Fitting an antibody to the strands and loops of an SgcJ/EcaC family oxidoreductase

This site on a bacterial SgcJ/EcaC family oxidoreductase posed a mixed chemical problem. Aromatic rings and proline offered nonpolar surface, but they lay among charged side chains and backbone groups that needed polar partners if buried. All structures and binding outcomes here were predicted by a model, and none was measured.

Target: MDLDSSIESIVSTIENGWNEKKGEKYAEAFTEDAEFISITGKYLSGKNEITEWHNDIFEGVYSNTMLKVTVERTRQITDEIASVDSHFEFLQKGGTYFAPGWVLSHAVLKNTNEGWKILQLNNTVPYEPSR

Starting antibody Fv: VH: EVQLVESGGGLIQPGGSLRLSCAASGLDFSRYAFSWVRQAPGKGLEWVSVISPSGDTFYADSVKGRFTISRDNSKNTLYLQMNSLRAEDTAVYYCARAQWFRWSWGQGTLVTVSS VL: DIQMTQSPSSLSASVGDRVTITCQASQDISGVLNWYQQKPGKAPKLLIYDLLLPYTGVPSRFSGSGSGTDFTFTISSLQPEDIATYYCQQLYNSPLTFGQGTRLEIK

The predicted pose of the binder on its target:
Amino acid sequence: MDLDSSIESIVSTIENGWNEKKGEKYAEAFTEDAEFISITGKYLSGKNEITEWHNDIFEGVYSNTMLKVTVERTRQITDEIASVDSHFEFLQKGGTYFAPGWVLSHAVLKNTNEGWKILQLNNTVPYEPSR
Amino acid sequence: EVQLVESGGGLIQPGGSLRLSCAASGLDFSRYAFSWVRQAPGKGLEWVSVISPSGDTFYADSVKGRFTISRDNSKNTLYLQMNSLRAEDTAVYYCARAQWFRWSWGQGTLVTVSS
Amino acid sequence: DIQMTQSPSSLSASVGDRVTITCQASQDISGVLNWYQQKPGKAPKLLIYDLLLPYTGVPSRFSGSGSGTDFTFTISSLQPEDIATYYCQQLYNSPLTFGQGTRLEIK
Repeated sequence: MDLDSSIESIVSTIENGWNEKKGEKYAEAFTEDAEFISITGKYLSGKNEITEWHNDIFEGVYSNTMLKVTVERTRQITDEIASVDSHFEFLQKGGTYFAPGWVLSHAVLKNTNEGWKILQLNNTVPYEPSR
Repeated sequence: EVQLVESGGGLIQPGGSLRLSCAASGLDFSRYAFSWVRQAPGKGLEWVSVISPSGDTFYADSVKGRFTISRDNSKNTLYLQMNSLRAEDTAVYYCARAQWFRWSWGQGTLVTVSS
Repeated sequence: DIQMTQSPSSLSASVGDRVTITCQASQDISGVLNWYQQKPGKAPKLLIYDLLLPYTGVPSRFSGSGSGTDFTFTISSLQPEDIATYYCQQLYNSPLTFGQGTRLEIK
């Protein structure tokens, strides 16, 4: 599967996993040894930790949110490594309010025998400097 | 630095219409959600409306069907179209950029609905 | 709609006093709450956000606490520049409602 088709599949997987509130579905987009850094700087190592952490947040403040992902930049670095920058928009479930903001997601992808998967994902909450 | 500047306020008769604008700078406008919040003279803050980066809109019950929030990403401008205005719509109207819980506010524009 | 009830509605205190303002939500909001300061003729200024964390550049005398439905905003030692009206706002579910406000004055 080429990079663009794999990116579309990855986006669909993480959107569906988030919107169904299923950490295991969300984590299908990741390699088994993937690394994840949350907006609060929490490290998650491996697909199991990524799954469990997302299931936990789906029981909390994110339980009423929907995710929309817009790919902003794609860079193929080698035949086996690429990066993708995406705008993660969070909306409130049930057609009420959007989630309060957006997250800039930087993903490093690895080409595997199952197609391209997320090897590393770092999330940032961008703010404009106050000074 | 994020700057939000509201305009378009003024005096209008009940039943009239008015369009507010909020010009934004110092940010990548298209990435953010924006809200309108109003404050009647001497009263507290009342949330009015919000528009998401993707264009989804939400309204307080008190303004549904009368007010329309919109955005023009090419002009970095947020709008509030207010129709069928009532005396109780008299307020200072603030625009606010929402980023999670961190909201940045404009200076406000006064709308007075009076005969 | 989630109703936010602040108390007291007004408060007089002396410079150096400890000031406490409370906000009660009509349902559990999972700590998803902001506190704002508003001076006359000015837009609201964010002081405390999400999980009761202070915003960057907010003086250390301002703090938030609470959980579930009951939330407290504290000024540990009141300063003359703290005269303002203070609001809580829940961001858990639409509409994103504010408390009715607490006016703080110096004795």

Numbering runs sequentially along each chain. Antibody residues are marked VH or VL, and unmarked residues belong to the target. Each mutant was made from and compared with the best design so far, called the template.

The first mutant, VH Ala33Glu + VH Phe58Asn + VL Pro95Met, ranked far lower. VH Phe58, in CDR-H2, had rested against the loop from Gly95 to Phe98, while the other two positions had made no steady contact. The model could not place the mutant confidently, so its contacts were unknown, but trading a broad ring for a small amide may have cost packing.

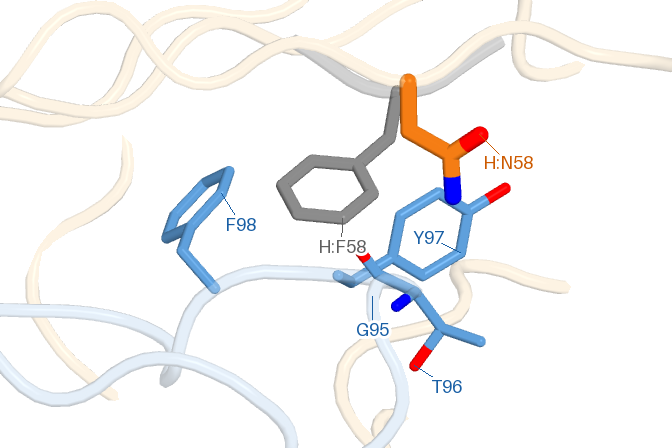
VH Phe58Asn is overlaid on the template's pose beside Gly95, Thr96, Tyr97 and Phe98, with the old side chain gray, the new one orange and the target blue. Dashes in these pictures mark polar contacts in a single prediction; only those that persist from model to model count as bonds in the text.

VH Tyr32Met + VH Ser52Tyr + VL Asn93Trp was predicted to bind much more weakly, also without a dependable pose. VH Tyr32 had lain against Trp102 and hydrogen-bonded to Glu128, a bond methionine could not reproduce. VH Ser52 had bonded to Glu89, and bulky rings there and at VL 93 may have caused crowding.

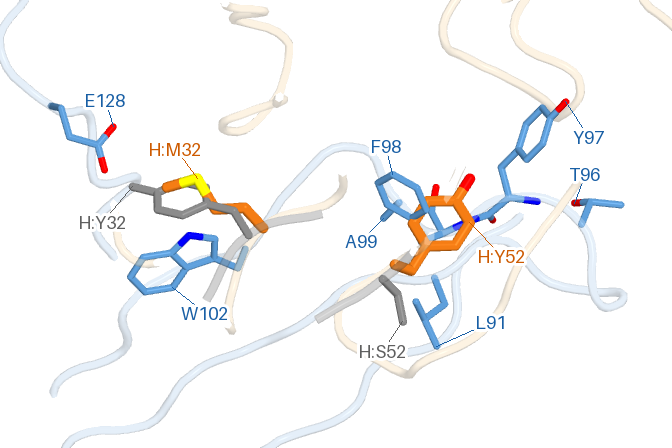
VH Ser52Tyr and VH Tyr32Met are overlaid on the template's pose near Tyr97, Phe98, Trp102 and Glu128.

VH Asp56Tyr + VL Tyr92Leu ranked about level and was not kept. VH 56 gave up a salt bridge to Lys68, shed an unfavorable approach to Glu89 and packed against Leu91 instead. VL Leu92 kept the backbone hydrogen bond to Gln92 and added contact with Val61 and Phe98. Gains and losses may have cancelled.

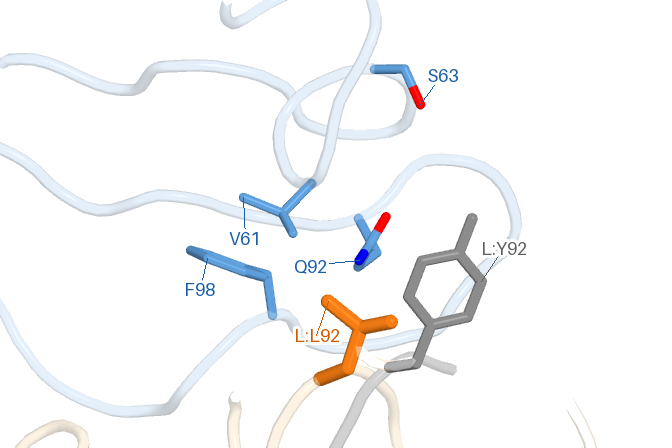
VL Tyr92Leu is shown with Val61, Ser63, Gln92 and Phe98.

For VH Arg97Trp + VL Ser94Leu, the predicted effect was strongly negative, and no reliable complex emerged. VH Arg97, in CDR-H3, had formed a salt bridge with Glu128 that neutral tryptophan could not supply. Leucine also added bulk where VL Ser94 had sat against Tyr97.

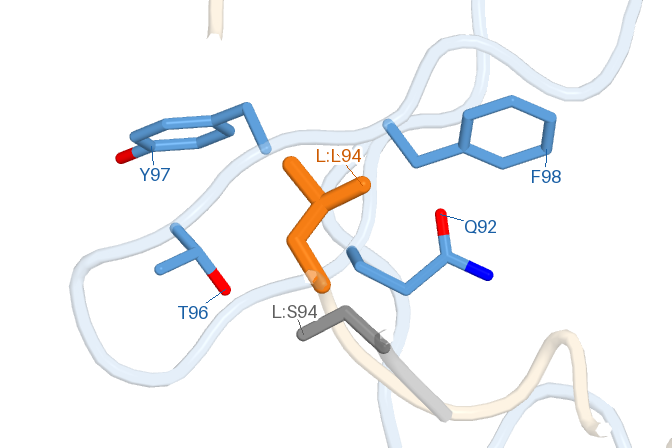
VL Ser94Leu is shown with Gln92, Thr96, Tyr97 and Phe98.

VH Gly26His + VL Ser30Tyr was predicted to bind more tightly and became the template. In CDR-L1, serine had only grazed Val61, whereas tyrosine covered both Gly60 and Val61, although VL Val32 lost its contact there. VH His26, like the glycine, hardly reached Glu128. The tyrosine therefore seemed the likelier contributor, though it was not tested alone.

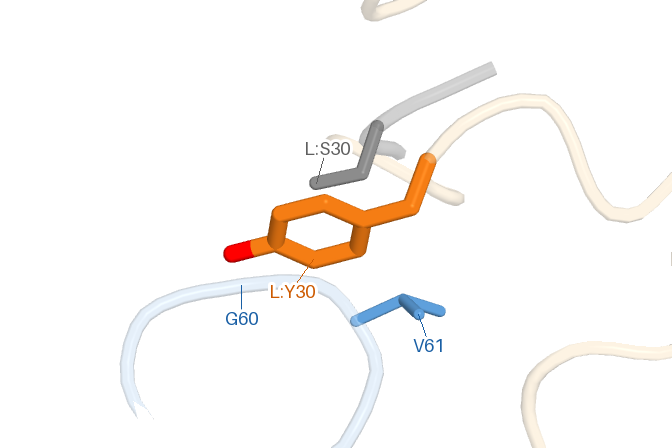
VL Ser30Tyr is shown with Gly60 and Val61.

VH Arg31Lys + VH Tyr32Leu was much less likely to bind, by the model, and its placement was uncertain. VH Arg31 had paired with Glu72 and lain against His87 and Trp102. Lysine preserved the charge, but leucine removed both the neighboring ring on Trp102 and the hydroxyl bonded to Glu128, perhaps the greater loss.

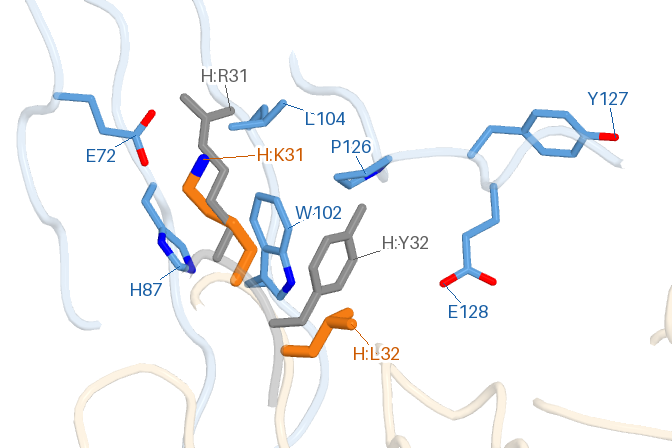
VH Arg31Lys and VH Tyr32Leu are shown with Glu72, His87, Trp102 and Glu128.

VH Asp28Asn + VH Gln99Leu + VL Asn93Asp ranked far lower, with no trustworthy pose. VH Asp28 had been peripheral, and VL Asn93 had touched Gln92. The amide of VH Gln99 had hydrogen-bonded to the backbone of Trp102 and Pro126. Leucine, similar in size but nonpolar, may have left those groups without a partner.

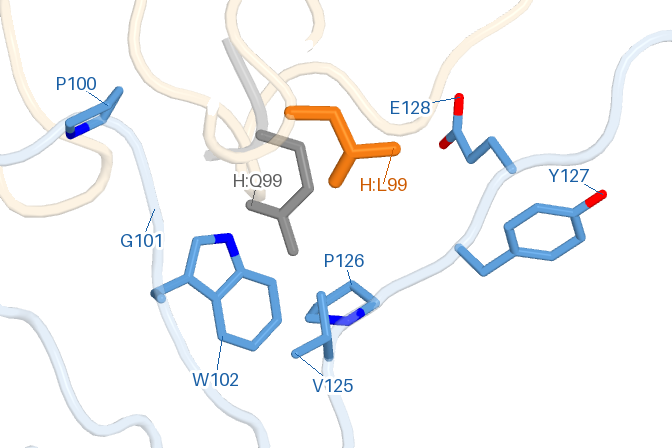
VH Gln99Leu is shown with Trp102, Val125 and Pro126.

The predicted effect of VH Ser54Thr + VH Phe58Ile + VL Ser94Lys was strongly negative, and the binding mode was unresolved. VH Ser54 had bonded to Lys68, and VH Phe58 had covered Thr96 and Tyr97. VL Ser94 had gripped the Tyr97 backbone through both main chain and hydroxyl, a short-range arrangement that probably suited lysine poorly.

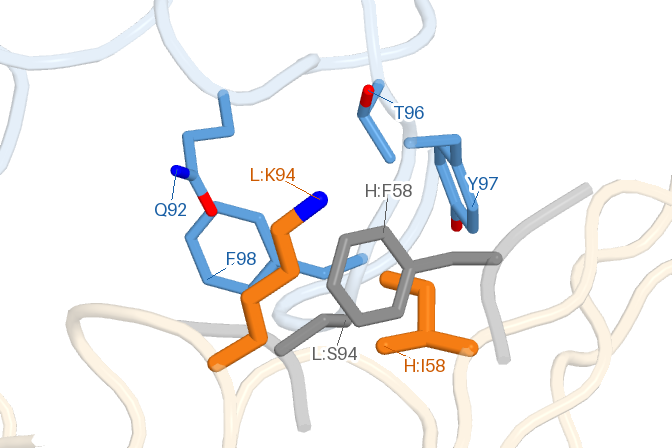
VL Ser94Lys and VH Phe58Ile are shown with Gln92, Thr96, Tyr97 and Phe98.

VH Arg31Val + VH Pro53Leu + VL Ser94Thr ranked higher and was carried forward. VH Val31 lost the Glu72 salt bridge but stayed against His87 and Trp102, so that charge pair appeared dispensable. VH Leu53 retained contact with His87 and Glu89, reached Trp102 and added a backbone hydrogen bond to Glu89. VL Thr94 preserved serine's bonds to Tyr97. Better nonpolar coverage of Trp102 was a plausible explanation, although VH Tyr32 slipped away from it.

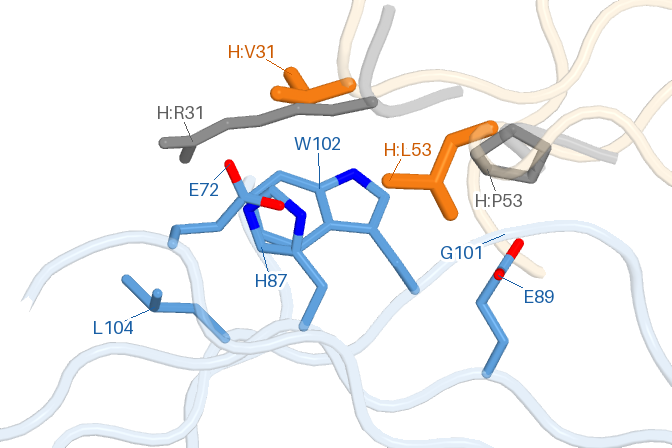
VH Arg31Val and VH Pro53Leu are shown with Glu72, His87, Glu89 and Trp102.

VH Ala33Thr + VH Arg102Phe + VL Tyr30Arg was predicted to bind far more weakly and could not be positioned with confidence. VH Ala33 had by now settled against Tyr97 and Pro100, where a branched polar group may have fitted badly. VH Arg102 had contacted Tyr127, and VL Tyr30 had offered Gly60 and Val61 a ring rather than a flexible, charged chain.

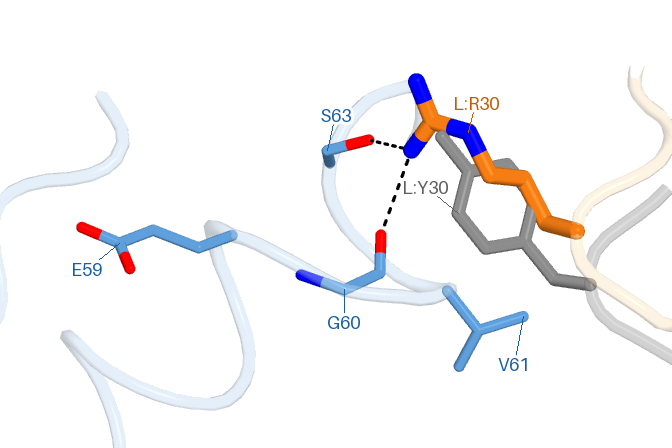
VL Tyr30Arg is shown with Glu59, Gly60, Val61 and Ser63.

VH Tyr32Leu + VH Leu53Pro + VL Tyr92Glu ranked much lower, again lacking a credible pose. VH Tyr32 had only brushed Trp102 in this template, so its contacts explained little. Restoring proline presumably undid leucine's reach to Trp102, while glutamate put a charge where VL Tyr92 had packed against nonpolar Val61 and Phe98.

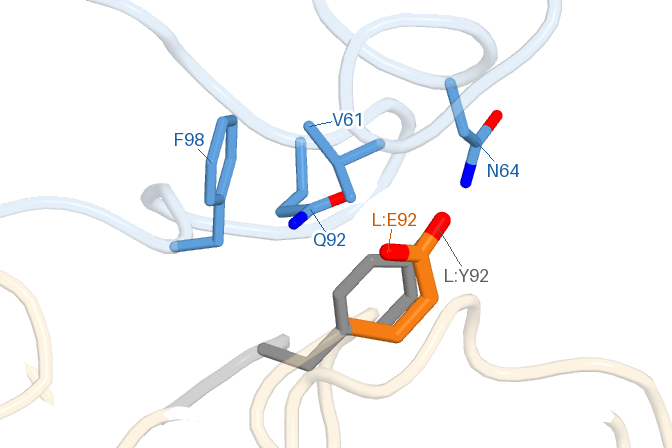
VL Tyr92Glu is shown with Val61, Asn64, Gln92 and Phe98.

VH Ala33Pro + VL Gly31Ser + VL Asn93Asp was far more likely to bind, by the model, and became the template. VH Pro33 kept alanine's contacts with Tyr97 and Pro100 and added Gly101. VH Leu27 and VH Tyr32 regained packing on Glu128 and Trp102 respectively, and VH Ala98 met Pro100. VL Ser31 made no steady contact, and VL Asp93 kept a hydrogen bond to Thr96. Proline may have filled a small space and steadied CDR-H1, though its effect was not isolated. The acceptance of VL Asp93 also suggested that its earlier companions had caused that mutant's drop.

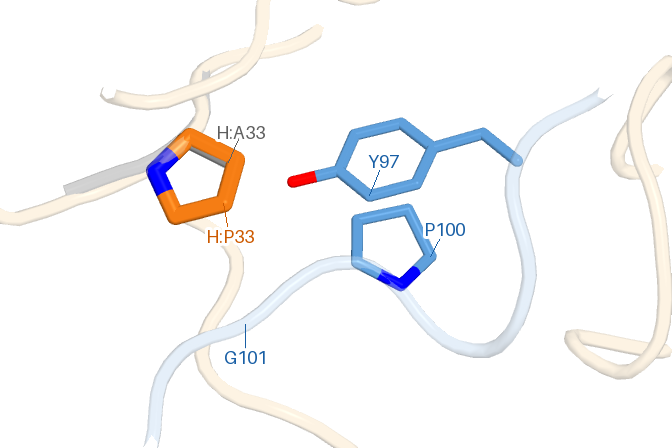
VH Ala33Pro is shown with Tyr97, Pro100 and Gly101.

VH Phe58Tyr + VL Leu91Phe + VL Tyr92Asp ranked far lower, with no convincing pose. VH Phe58 had lain on Thr96 and Tyr97, and VL Leu91 had made a main-chain bond with Ala99, which a larger side chain might have disturbed. Aspartate, like glutamate before it, brought charge to Val61 and Phe98, and it removed the tyrosine that now also bonded to Asn64.

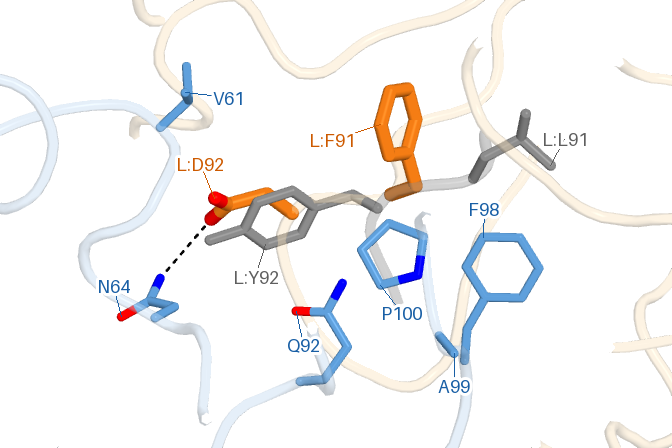
VL Tyr92Asp and VL Leu91Phe are shown with Val61, Asn64, Phe98 and Ala99.

VH Leu27Asn + VH Pro33Tyr + VL Thr94Ile was predicted to bind much more weakly. VH Tyr33 actually gained contacts, including hydrogen bonds to Glu89 and the Gly101 backbone. However, VH Asn27 lost Glu128, VH Tyr32 lost its Trp102 packing and its bond to the Glu128 side chain, and VL Ile94 lost the bonds to Tyr97. New contacts at one position apparently could not repay the disruption elsewhere.

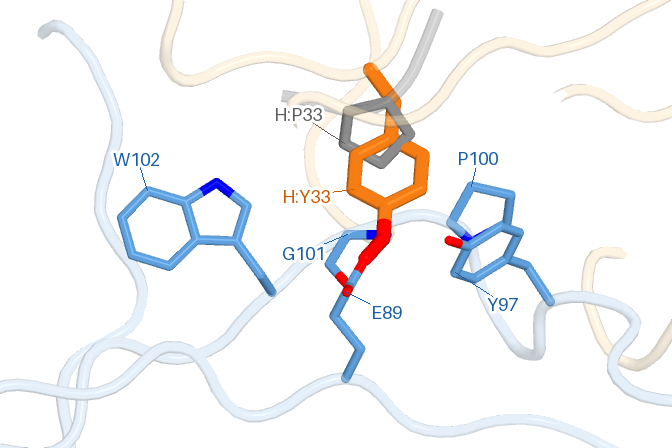
VH Pro33Tyr is shown with Glu89, Tyr97, Pro100, Gly101 and Trp102.

The best design carried VH Gly26His + Arg31Val + Ala33Pro + Pro53Leu and VL Ser30Tyr + Gly31Ser + Asn93Asp + Ser94Thr. It ranked far above the start and had a confidently predicted interface.

Final design: VH: EVQLVESGGGLIQPGGSLRLSCAASHLDFSVYPFSWVRQAPGKGLEWVSVISLSGDTFYADSVKGRFTISRDNSKNTLYLQMNSLRAEDTAVYYCARAQWFRWSWGQGTLVTVSS VL: DIQMTQSPSSLSASVGDRVTITCQASQDIYSVLNWYQQKPGKAPKLLIYDLLLPYTGVPSRFSGSGSGTDFTFTISSLQPEDIATYYCQQLYDTPLTFGQGTRLEIK

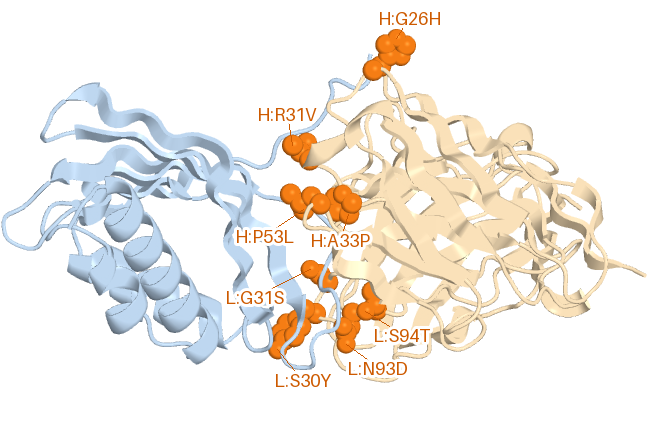
The final complex is shown with the target pale blue, the antibody pale orange and the changed side chains as orange spheres.

The predictions favored close packing and backbone hydrogen bonding along the target loop from Tyr97 to Trp102. VH Trp100, never replaced, lay at the center, with the amide of VH Gln99 beside it. Around them, the favored side chains were compact proline at VH 33, nonpolar valine and leucine at VH 31 and 53, phenylalanine at VH 58 and a small hydroxyl-bearing residue at VL 94. VH Tyr32 and VH Arg97 held Glu128, while Val61 was met by tyrosine at VL 30 and tyrosine or leucine at VL 92.

The model disfavored mutants with acids at VL 92, larger or polar side chains than proline at VH 33, or bulky residues lacking a hydroxyl at VL 94, as well as those that replaced VH Tyr32, VH Phe58, VH Arg97 or VH Gln99. Because replacements always came in groups, these preferences remained inferences, firmest where several mutants agreed.